# Substitutions in a minibinder against dihydroorotate dehydrogenase

The target was a flowering-plant (Mesangiospermae) protein annotated as dihydroorotate dehydrogenase, and the sequence used may be a single domain of it.

Target sequence: MAASKGEEFVYRISTAGEWEALQKNESVFGGDLDKSSGFIHLSSLHQVKPTLQNFFSNVKVDLYLLQIDAKKLGDGLKYEVVDGSNSFPHFYGPSRSFAPLPLDAVTKAEKLSVSDGQFSCSLLN

Starting minibinder, 87 residues: SKKEEKKLKKEKKLMKKLAKEFPDQKEVAEAKKLRKKGYYFTENQVKRLAKAVKKAKKLGKDNYVWVMFAMQDGDDVGLATFRIKAR

In silico complex, binder last:
């Protein structure tokens, strides 16, 4: 997975509430779904639009795209194959424990716009 | 609303069928736990979970099938990943 180690940024598709909590508490465990999975779900840039289209198309709440410095996540950032073909970045703590995403890793945050079923923000240009 | 109640009834029926077909599958039990927490499942999500369980059994013991889908509970939304062991 040569491309995975070279990525400067990874991305979090975040609800407005999660983004607010991250800013307030300086870290966030994500949601119950991340806890049930055992890691915080992230995306590579090229995965963001397809993930939004395939999994978030009927979501009614405001979403933010968080740009995250991969170096700040260190060895906790692991790329794992999902659905047999795609390798997604997952964030773990030590020994694959469940650990919070730190605010200081976030380099940009943008509210996602939806028009005619298409998600957009300047990070996705 | 009436549409939401219909969707929940359909999901409940599909989840019961899945649990009946695979009574010892831990990932089905985990899906039921998320449902008890209030996460809404779609019919498609239940069908995808069922397909993943069947694929994992076909692949054999040293294999995993990872399936990911979005789940929503009111304003709380996110991705859930099920790591299904071949059994």
């Amino acid at each position: 997975m040569a491309a995975s180690k070279g990525e400067e940024f990874v991305y979090r598709i975040s609800t407005a509430g999660e983004w607010e909590a991250l800013q307030k508490n300086e870290s966030v465990f994500g949601g119950d779904l991340d806890k049930s999975s055992g890691f915080i779900h992230l995306s590579s840039l090229h995965q963001v639009k397809p993930t939004l289209q395939n999994f978030f198309s009927n979501v009614k709440v405001d979403l933010y795209l968080l740009q995250i410095d991969a170096k700040k996540l260190g060895d906790g950032l692991k790329y794992e194959v999902v659905d047999g073909s795609n390798s997604f970045p997952h964030f773990y703590g030590p020994s694959r424990s469940f650990a919070p995403l730190p605010l200081d890793a976030v380099t940009k945050a943008e509210k996602l716009s939806v028009s005619d079923g298409q998600f957009s923000c300047s990070l996705l240009n | 609303s009436k549409k939401e109640e219909k969707k929940l009834k359909k999901e409940k029926k599909l989840m019961k069928k899945l649990a009946k077909e695979f009574p010892d599958q831990k990932e089905v039990a985990e899906a039921k736990k998320l449902r008890k927490k209030g996460y809404y499942f779609t019919e498609n999500q239940v069908k995808r979970l069922a397909k993943a369980v069947k694929k994992a059994k076909k692949l054999g013991k040293d294999n995993y099938v990872w399936v990911m889908f979005a789940m929503q509970d009111g304003d709380d939304v996110g991705l859930a990943t099920f790591r299904i062991k071949a059994r």

The site on the target included helical residues such as Leu33, Ser37 and Phe55, a strand running from Glu80 to Val82, and loop residues such as Phe39, His41 and Asp83. All structures and binding changes described here were predicted by computation, and none was observed in an experiment.

Each mutant was made from the best design so far, called the parent, and compared with it. Substitutions always refer to the binder. The starting design could not be placed reliably on the target, so what its residues touched was unknown.

## 1. Leu34→Ala/Trp66→Arg

This mutant shortened Leu34 in the binder's second helix and replaced Trp66 in its first strand with a charged residue. Compared with the parent, it showed a loss of predicted affinity. Its placement was also uncertain, so no contact explained the loss.

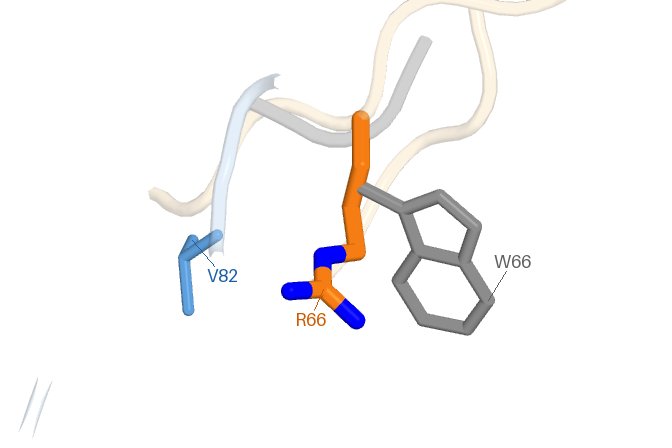
Trp66→Arg near target Val82, with the old binder laid onto the new pose (old side chain gray, new one orange, target residues blue). These views use one predicted model apiece and draw its polar contacts as dashes; the description keeps to bonds found in a majority of the models.

## 2. Thr81→Ser

Serine kept the hydroxyl of Thr81, in the second strand, but dropped its methyl group. Modelled binding fell below the parent's, again without a dependable pose. Threonine's branched side chain favors strands, which may have mattered.

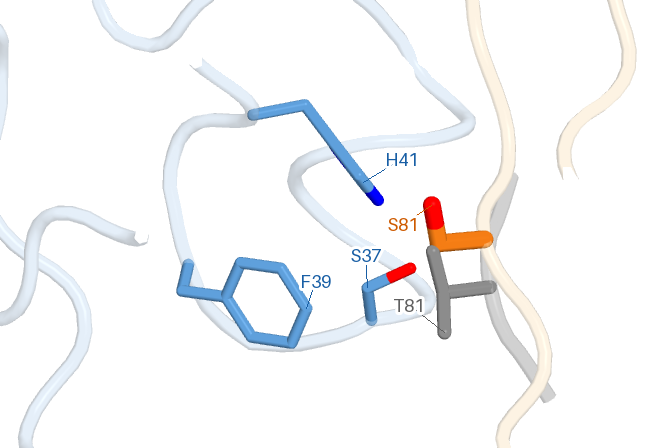
Thr81→Ser with target Ser37, Phe39 and His41.

## 3. Leu79→Glu

Leu79, also in the second strand, became acidic. The computed change in binding was a decrease. No contacts could be assigned, though the position may have needed a nonpolar side chain.

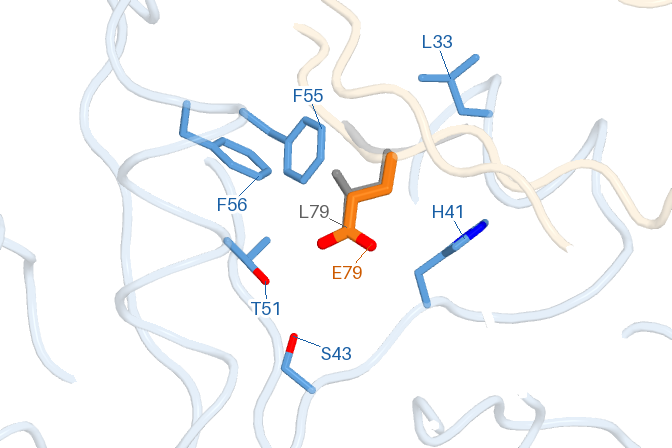
Leu79→Glu among target residues including His41, Phe55 and Phe56.

## 4. Trp66→Tyr

A smaller aromatic residue replaced Trp66 in the first strand. This mutant was predicted to bind about as strongly as the parent and was not kept. Exchanging one ring for another left the pose unresolved.

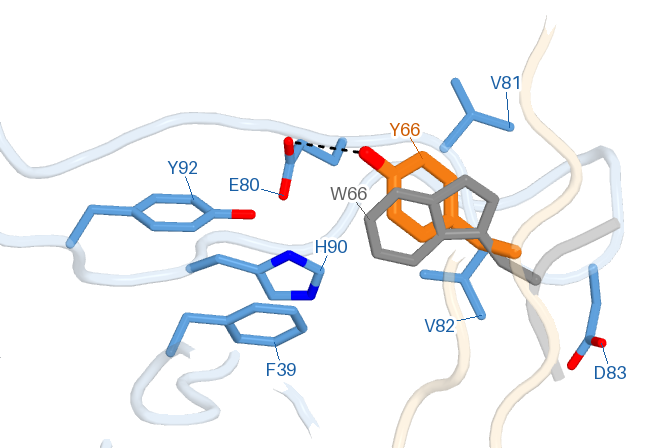
Trp66→Tyr with target residues including Glu80, Val82 and Asp83.

## 5. Met71→Tyr/Gln72→Tyr

Two neighbors in the first strand both became tyrosine. The pair seemed to diminish predicted affinity. Without a reliable complex, the effects of the two rings could not be separated.

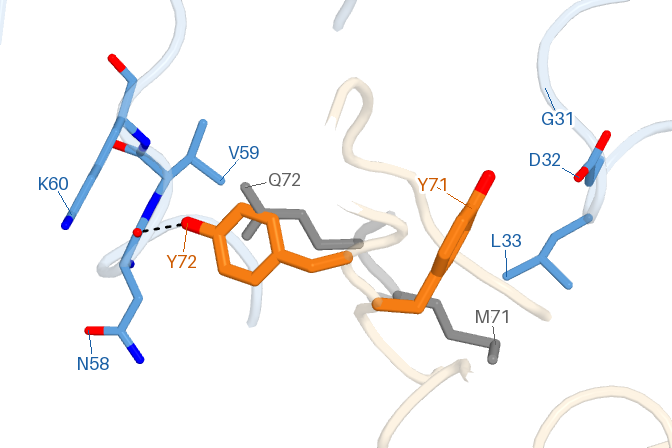
Met71→Tyr/Gln72→Tyr with target residues including Leu33, Asn58 and Val59.

## 6. Met71→Glu

Here Met71 alone changed, from a flexible nonpolar residue to an acidic one. Relative to the parent, the mutant lost computed affinity, and its pose stayed uncertain. Glutamate's weaker preference for strands was one possible cause.

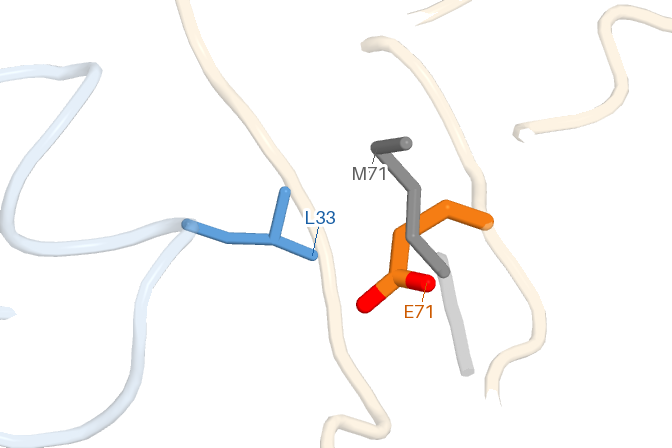
Met71→Glu beside target Leu33.

## 7. Leu34→Phe/Arg48→Ala

Leu34 in the second helix became aromatic, while Arg48 in the third lost its long, charged side chain. The prediction for binding was a loss against the parent. No trustworthy contacts pointed to either substitution as the cause.

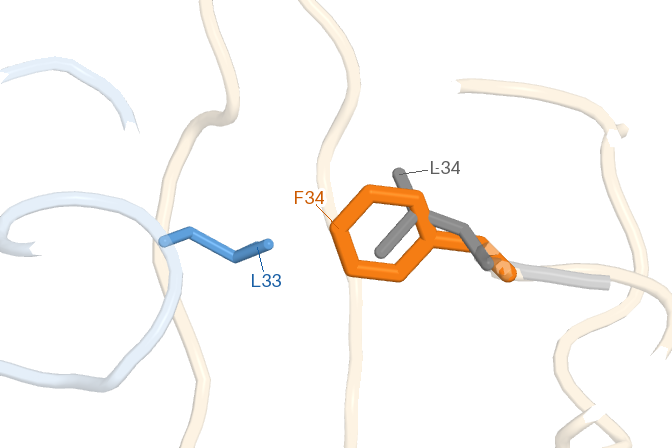
Leu34→Phe near target Leu33, with the old binder laid onto the new pose.

## 8. Asp75→Met

Methionine replaced the acidic Asp75 in the loop between the binder's strands. The predicted change in binding was essentially none, and the parent was retained. The pose remained unsettled, and this charge appeared to matter little.

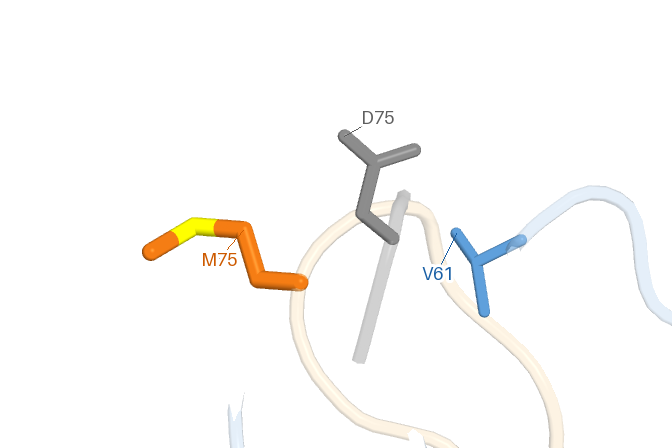
Asp75→Met beside target Val61.

## 9. Val77→Glu/Leu79→Asn

Two nonpolar residues of the second strand became polar. The mutant was expected to bind more weakly than the parent. It could not be placed with confidence, but the result agreed with mutant 3 in suggesting that this stretch preferred hydrophobic residues.

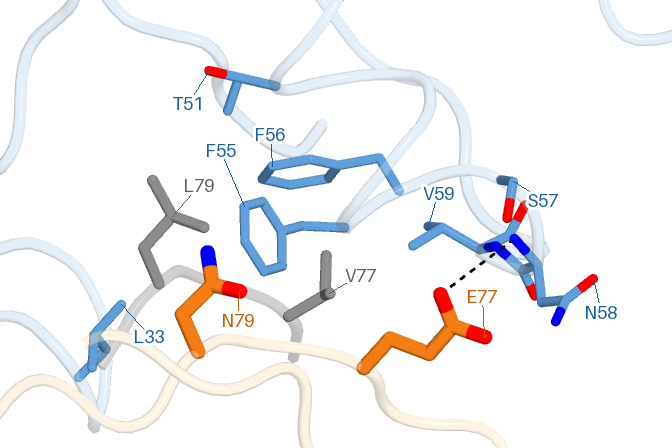
Val77→Glu/Leu79→Asn with target residues including Phe55, Phe56 and Val59.

## 10. Leu79→Ala/Ala80→Met

This pair moved bulk one position along the second strand, and in the model it appeared to reduce affinity. Adjacent strand side chains point in opposite directions, so methionine was unlikely to fill the space leucine left. No reliable pose was available to check that idea.

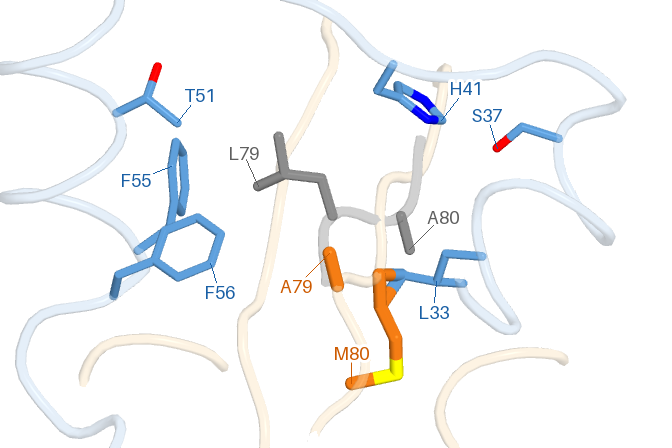
Leu79→Ala/Ala80→Met with target residues including Leu33, Ser37, His41 and Phe55.

## 11. Leu34→Ala/Tyr39→Leu

Leu34 in the second helix was shortened, and the binder's loop residue Tyr39 lost its ring. Against the parent, the mutant showed lower predicted affinity. Its contacts were too uncertain to say why.

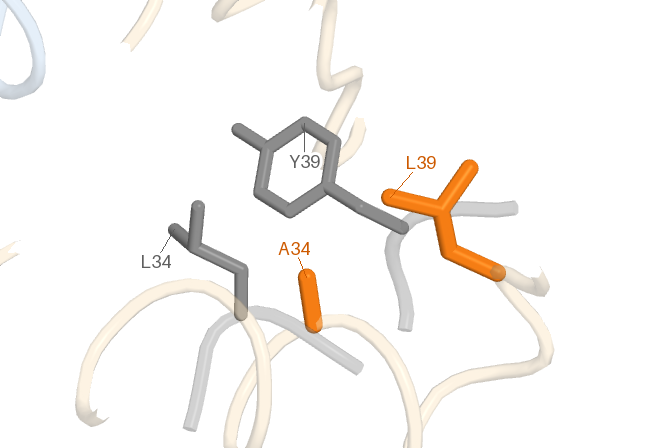
Leu34→Ala/Tyr39→Leu, with the old binder laid onto the new pose and no target residue close enough to draw.

## 12. Phe69→Leu

Phe69 in the first strand became smaller while staying hydrophobic. Computed binding came out weaker than the parent's. The ring may have served either the fold or the interface, and the unresolved pose could not distinguish these.

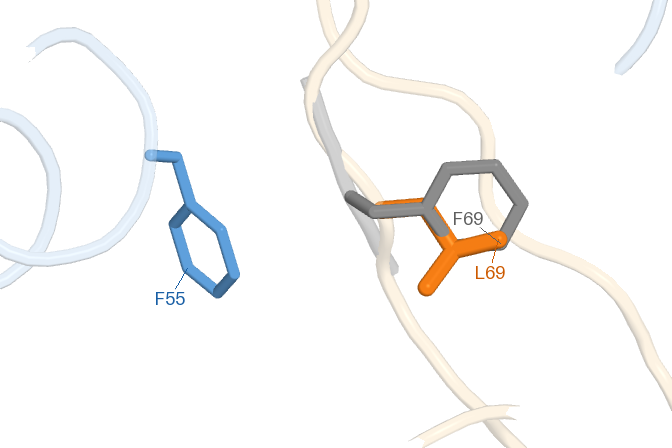
Phe69→Leu beside target Phe55.

## 13. Lys37→Ala/Arg48→Val

Two positive charges were removed, one from the second helix and one from the third. The modelled effect on binding was a decrease, with no dependable contacts to account for it.

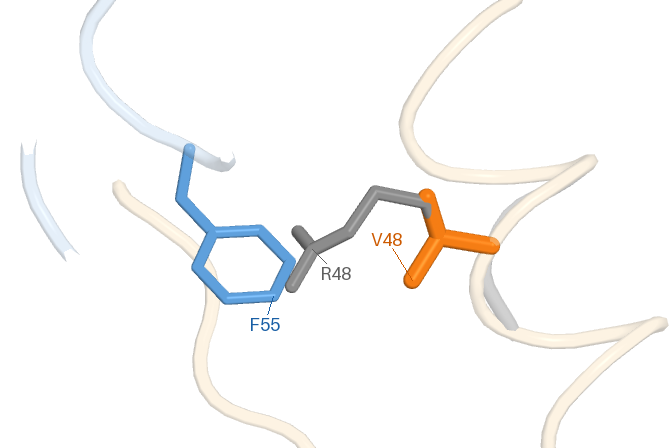
Arg48→Val near target Phe55, with the old binder laid onto the new pose.

## 14. Arg48→Leu

Arg48 in the third helix was now replaced on its own. This mutant was predicted to bind less strongly than the parent. Although its pose was uncertain, the result fitted mutants 7 and 13 and suggested that nonpolar residues were poor replacements for this arginine.

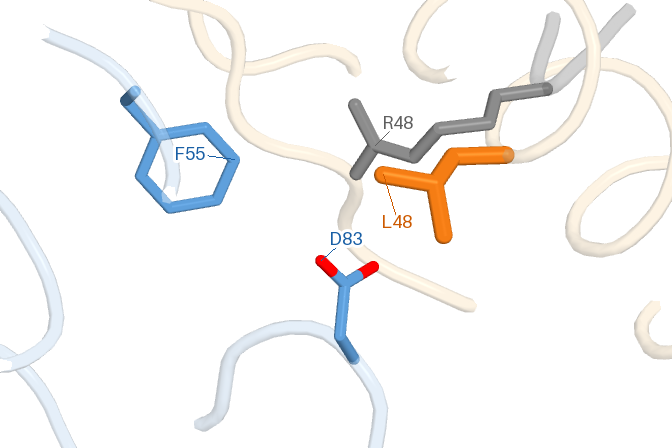
Arg48→Leu with target Phe55 and Asp83.

## 15. Ala70→Ile/Asp75→Met

A branched side chain at position 70 in the first strand accompanied the loop substitution from mutant 8. Together they seemed to lower computed affinity, and no reliable pose emerged. Since Asp75→Met alone had been roughly neutral, isoleucine's bulk was the likelier cause.

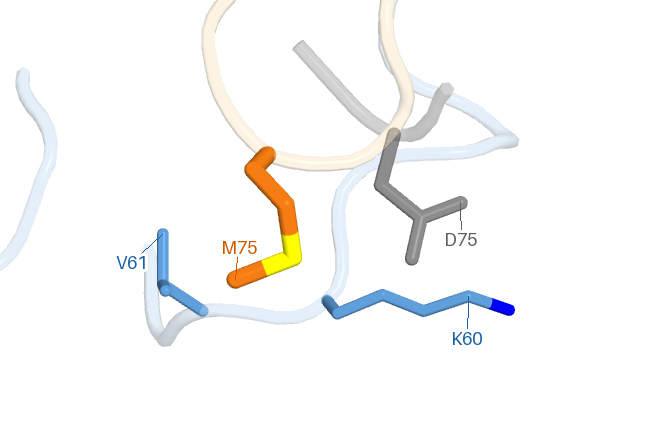
Asp75→Met near target Lys60 and Val61, with the old binder laid onto the new pose.

## 16. Trp66→Met/Gln72→Glu

In the first strand, flexible methionine replaced Trp66, and Gln72 became acidic. Neither old residue had assignable contacts. Compared with the parent, still the starting design, the mutant showed a large gain in predicted affinity and became the new parent.

The binder now had a well-defined pose. Its Met66 lay against target Glu80 and Val82 and formed a backbone-to-backbone hydrogen bond with target Asp83, while its Glu72 only grazed target Asn58. A slim, uncharged side chain may have let the backbones meet where tryptophan, tyrosine or arginine did not. Neither substitution was tested alone, however, so the gain belonged to the pair.

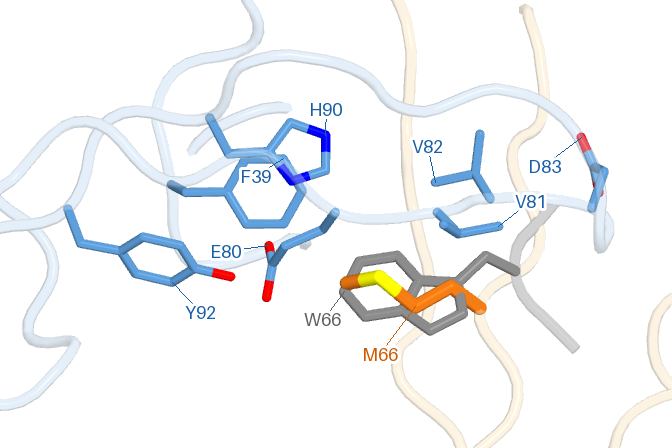
Trp66→Met with target residues including Glu80, Val82 and Asp83.

## 17. Ala80→Met

Ala80 in the second strand, which rested against target Leu33, was lengthened to methionine. The predicted result for binding was a gain over the parent, and the substitution was carried forward.

Met80 kept the contact with target Leu33 and also reached target Ser36 and Ser37, while binder Leu34 and Met71 lost their packing against that leucine. The longer reach presumably outweighed those losses. The same substitution had been part of the loss in mutant 10, but there it came with Leu79→Ala and on a different parent.

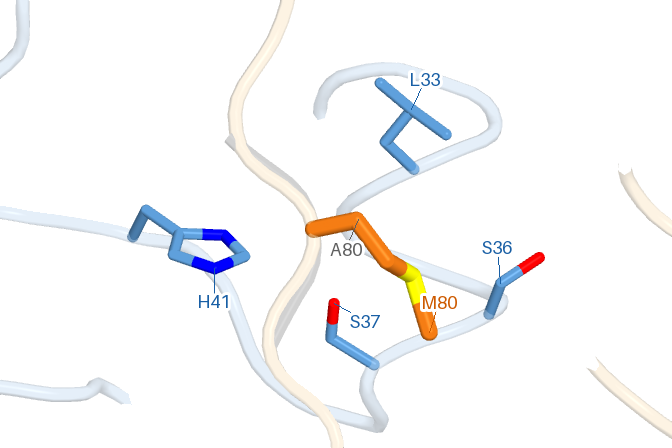
Ala80→Met with target Leu33, Ser36, Ser37 and His41.

## 18. Tyr39→Phe/Leu79→Pro

The binder's loop residue Tyr39, which touched target Asp32 and Leu33, lost its hydroxyl. Proline replaced Leu79 in the second strand, which lay against target His41 and Phe55 and made a backbone hydrogen bond to that histidine. The computed change in binding was a large decrease, and the parent was kept.

The binder could no longer be placed reliably. Proline lacks a backbone amide hydrogen and distorts strands, so it plausibly disrupted both hydrogen bonding and packing. A contribution from Tyr39→Phe could not be excluded.

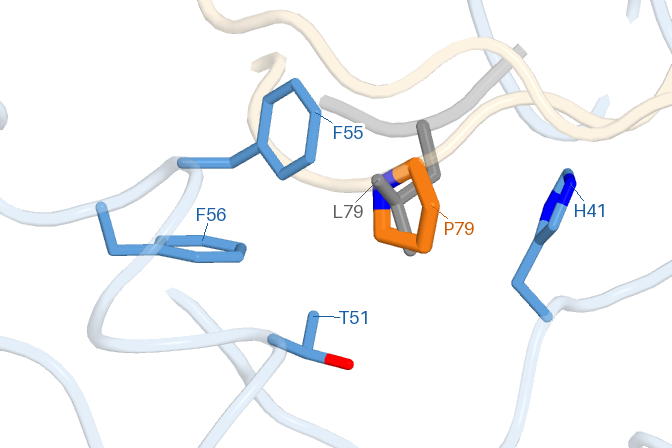
Leu79→Pro with target His41, Thr51, Phe55 and Phe56.

## The resulting design and what the target favored

The best design was mutant 17, which carried Trp66→Met/Gln72→Glu/Ala80→Met. It had a confidently modelled interface and was predicted to bind far better than the starting design.

Final sequence: SKKEEKKLKKEKKLMKKLAKEFPDQKEVAEAKKLRKKGYYFTENQVKRLAKAVKKAKKLGKDNYVMVMFAMEDGDDVGLMTFRIKAR

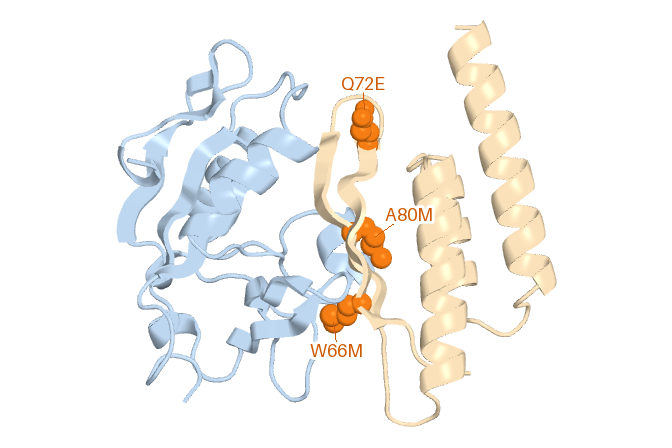
The whole final complex, with the target pale blue, the binder pale orange and the side chains that differ from the start as orange spheres.

The predictions favored two binder strands combining nonpolar packing with backbone hydrogen bonds. In the first, flexible Met66 and Met68 shared target Val82, reached target Glu80 and Phe88 respectively, and made backbone hydrogen bonds with target Asp83. The binder's small Ala70 sat against target Phe55.

In the second strand, hydrophobic Val77 met target Phe56 and Val59, Leu79 engaged target His41 and Phe55, and the long Met80 spanned target Leu33, Ser36 and Ser37. Binder Thr81, both branched and polar, lay against target Phe39 and hydrogen-bonded to target His41, with a backbone bond to target Ser37.

Outside the strands, the binder's aromatic Tyr39 covered target Asp32 and Leu33. Its Arg48 formed a salt bridge with target Asp83, which may explain why every mutant lacking that charge fared worse. Binder Arg83 lay near target Arg96, a possible repulsion that was never tested.

Overall, the predictions favored methionine at binder position 66 together with glutamate at 72, methionine at 80, and retention of Arg48, Leu79 and Thr81. They argued against replacing Phe69 with leucine or Met71 with glutamate, probably against bulk at 70, and against polar, shortened or strand-breaking residues at 79, although only glutamate was tested there alone.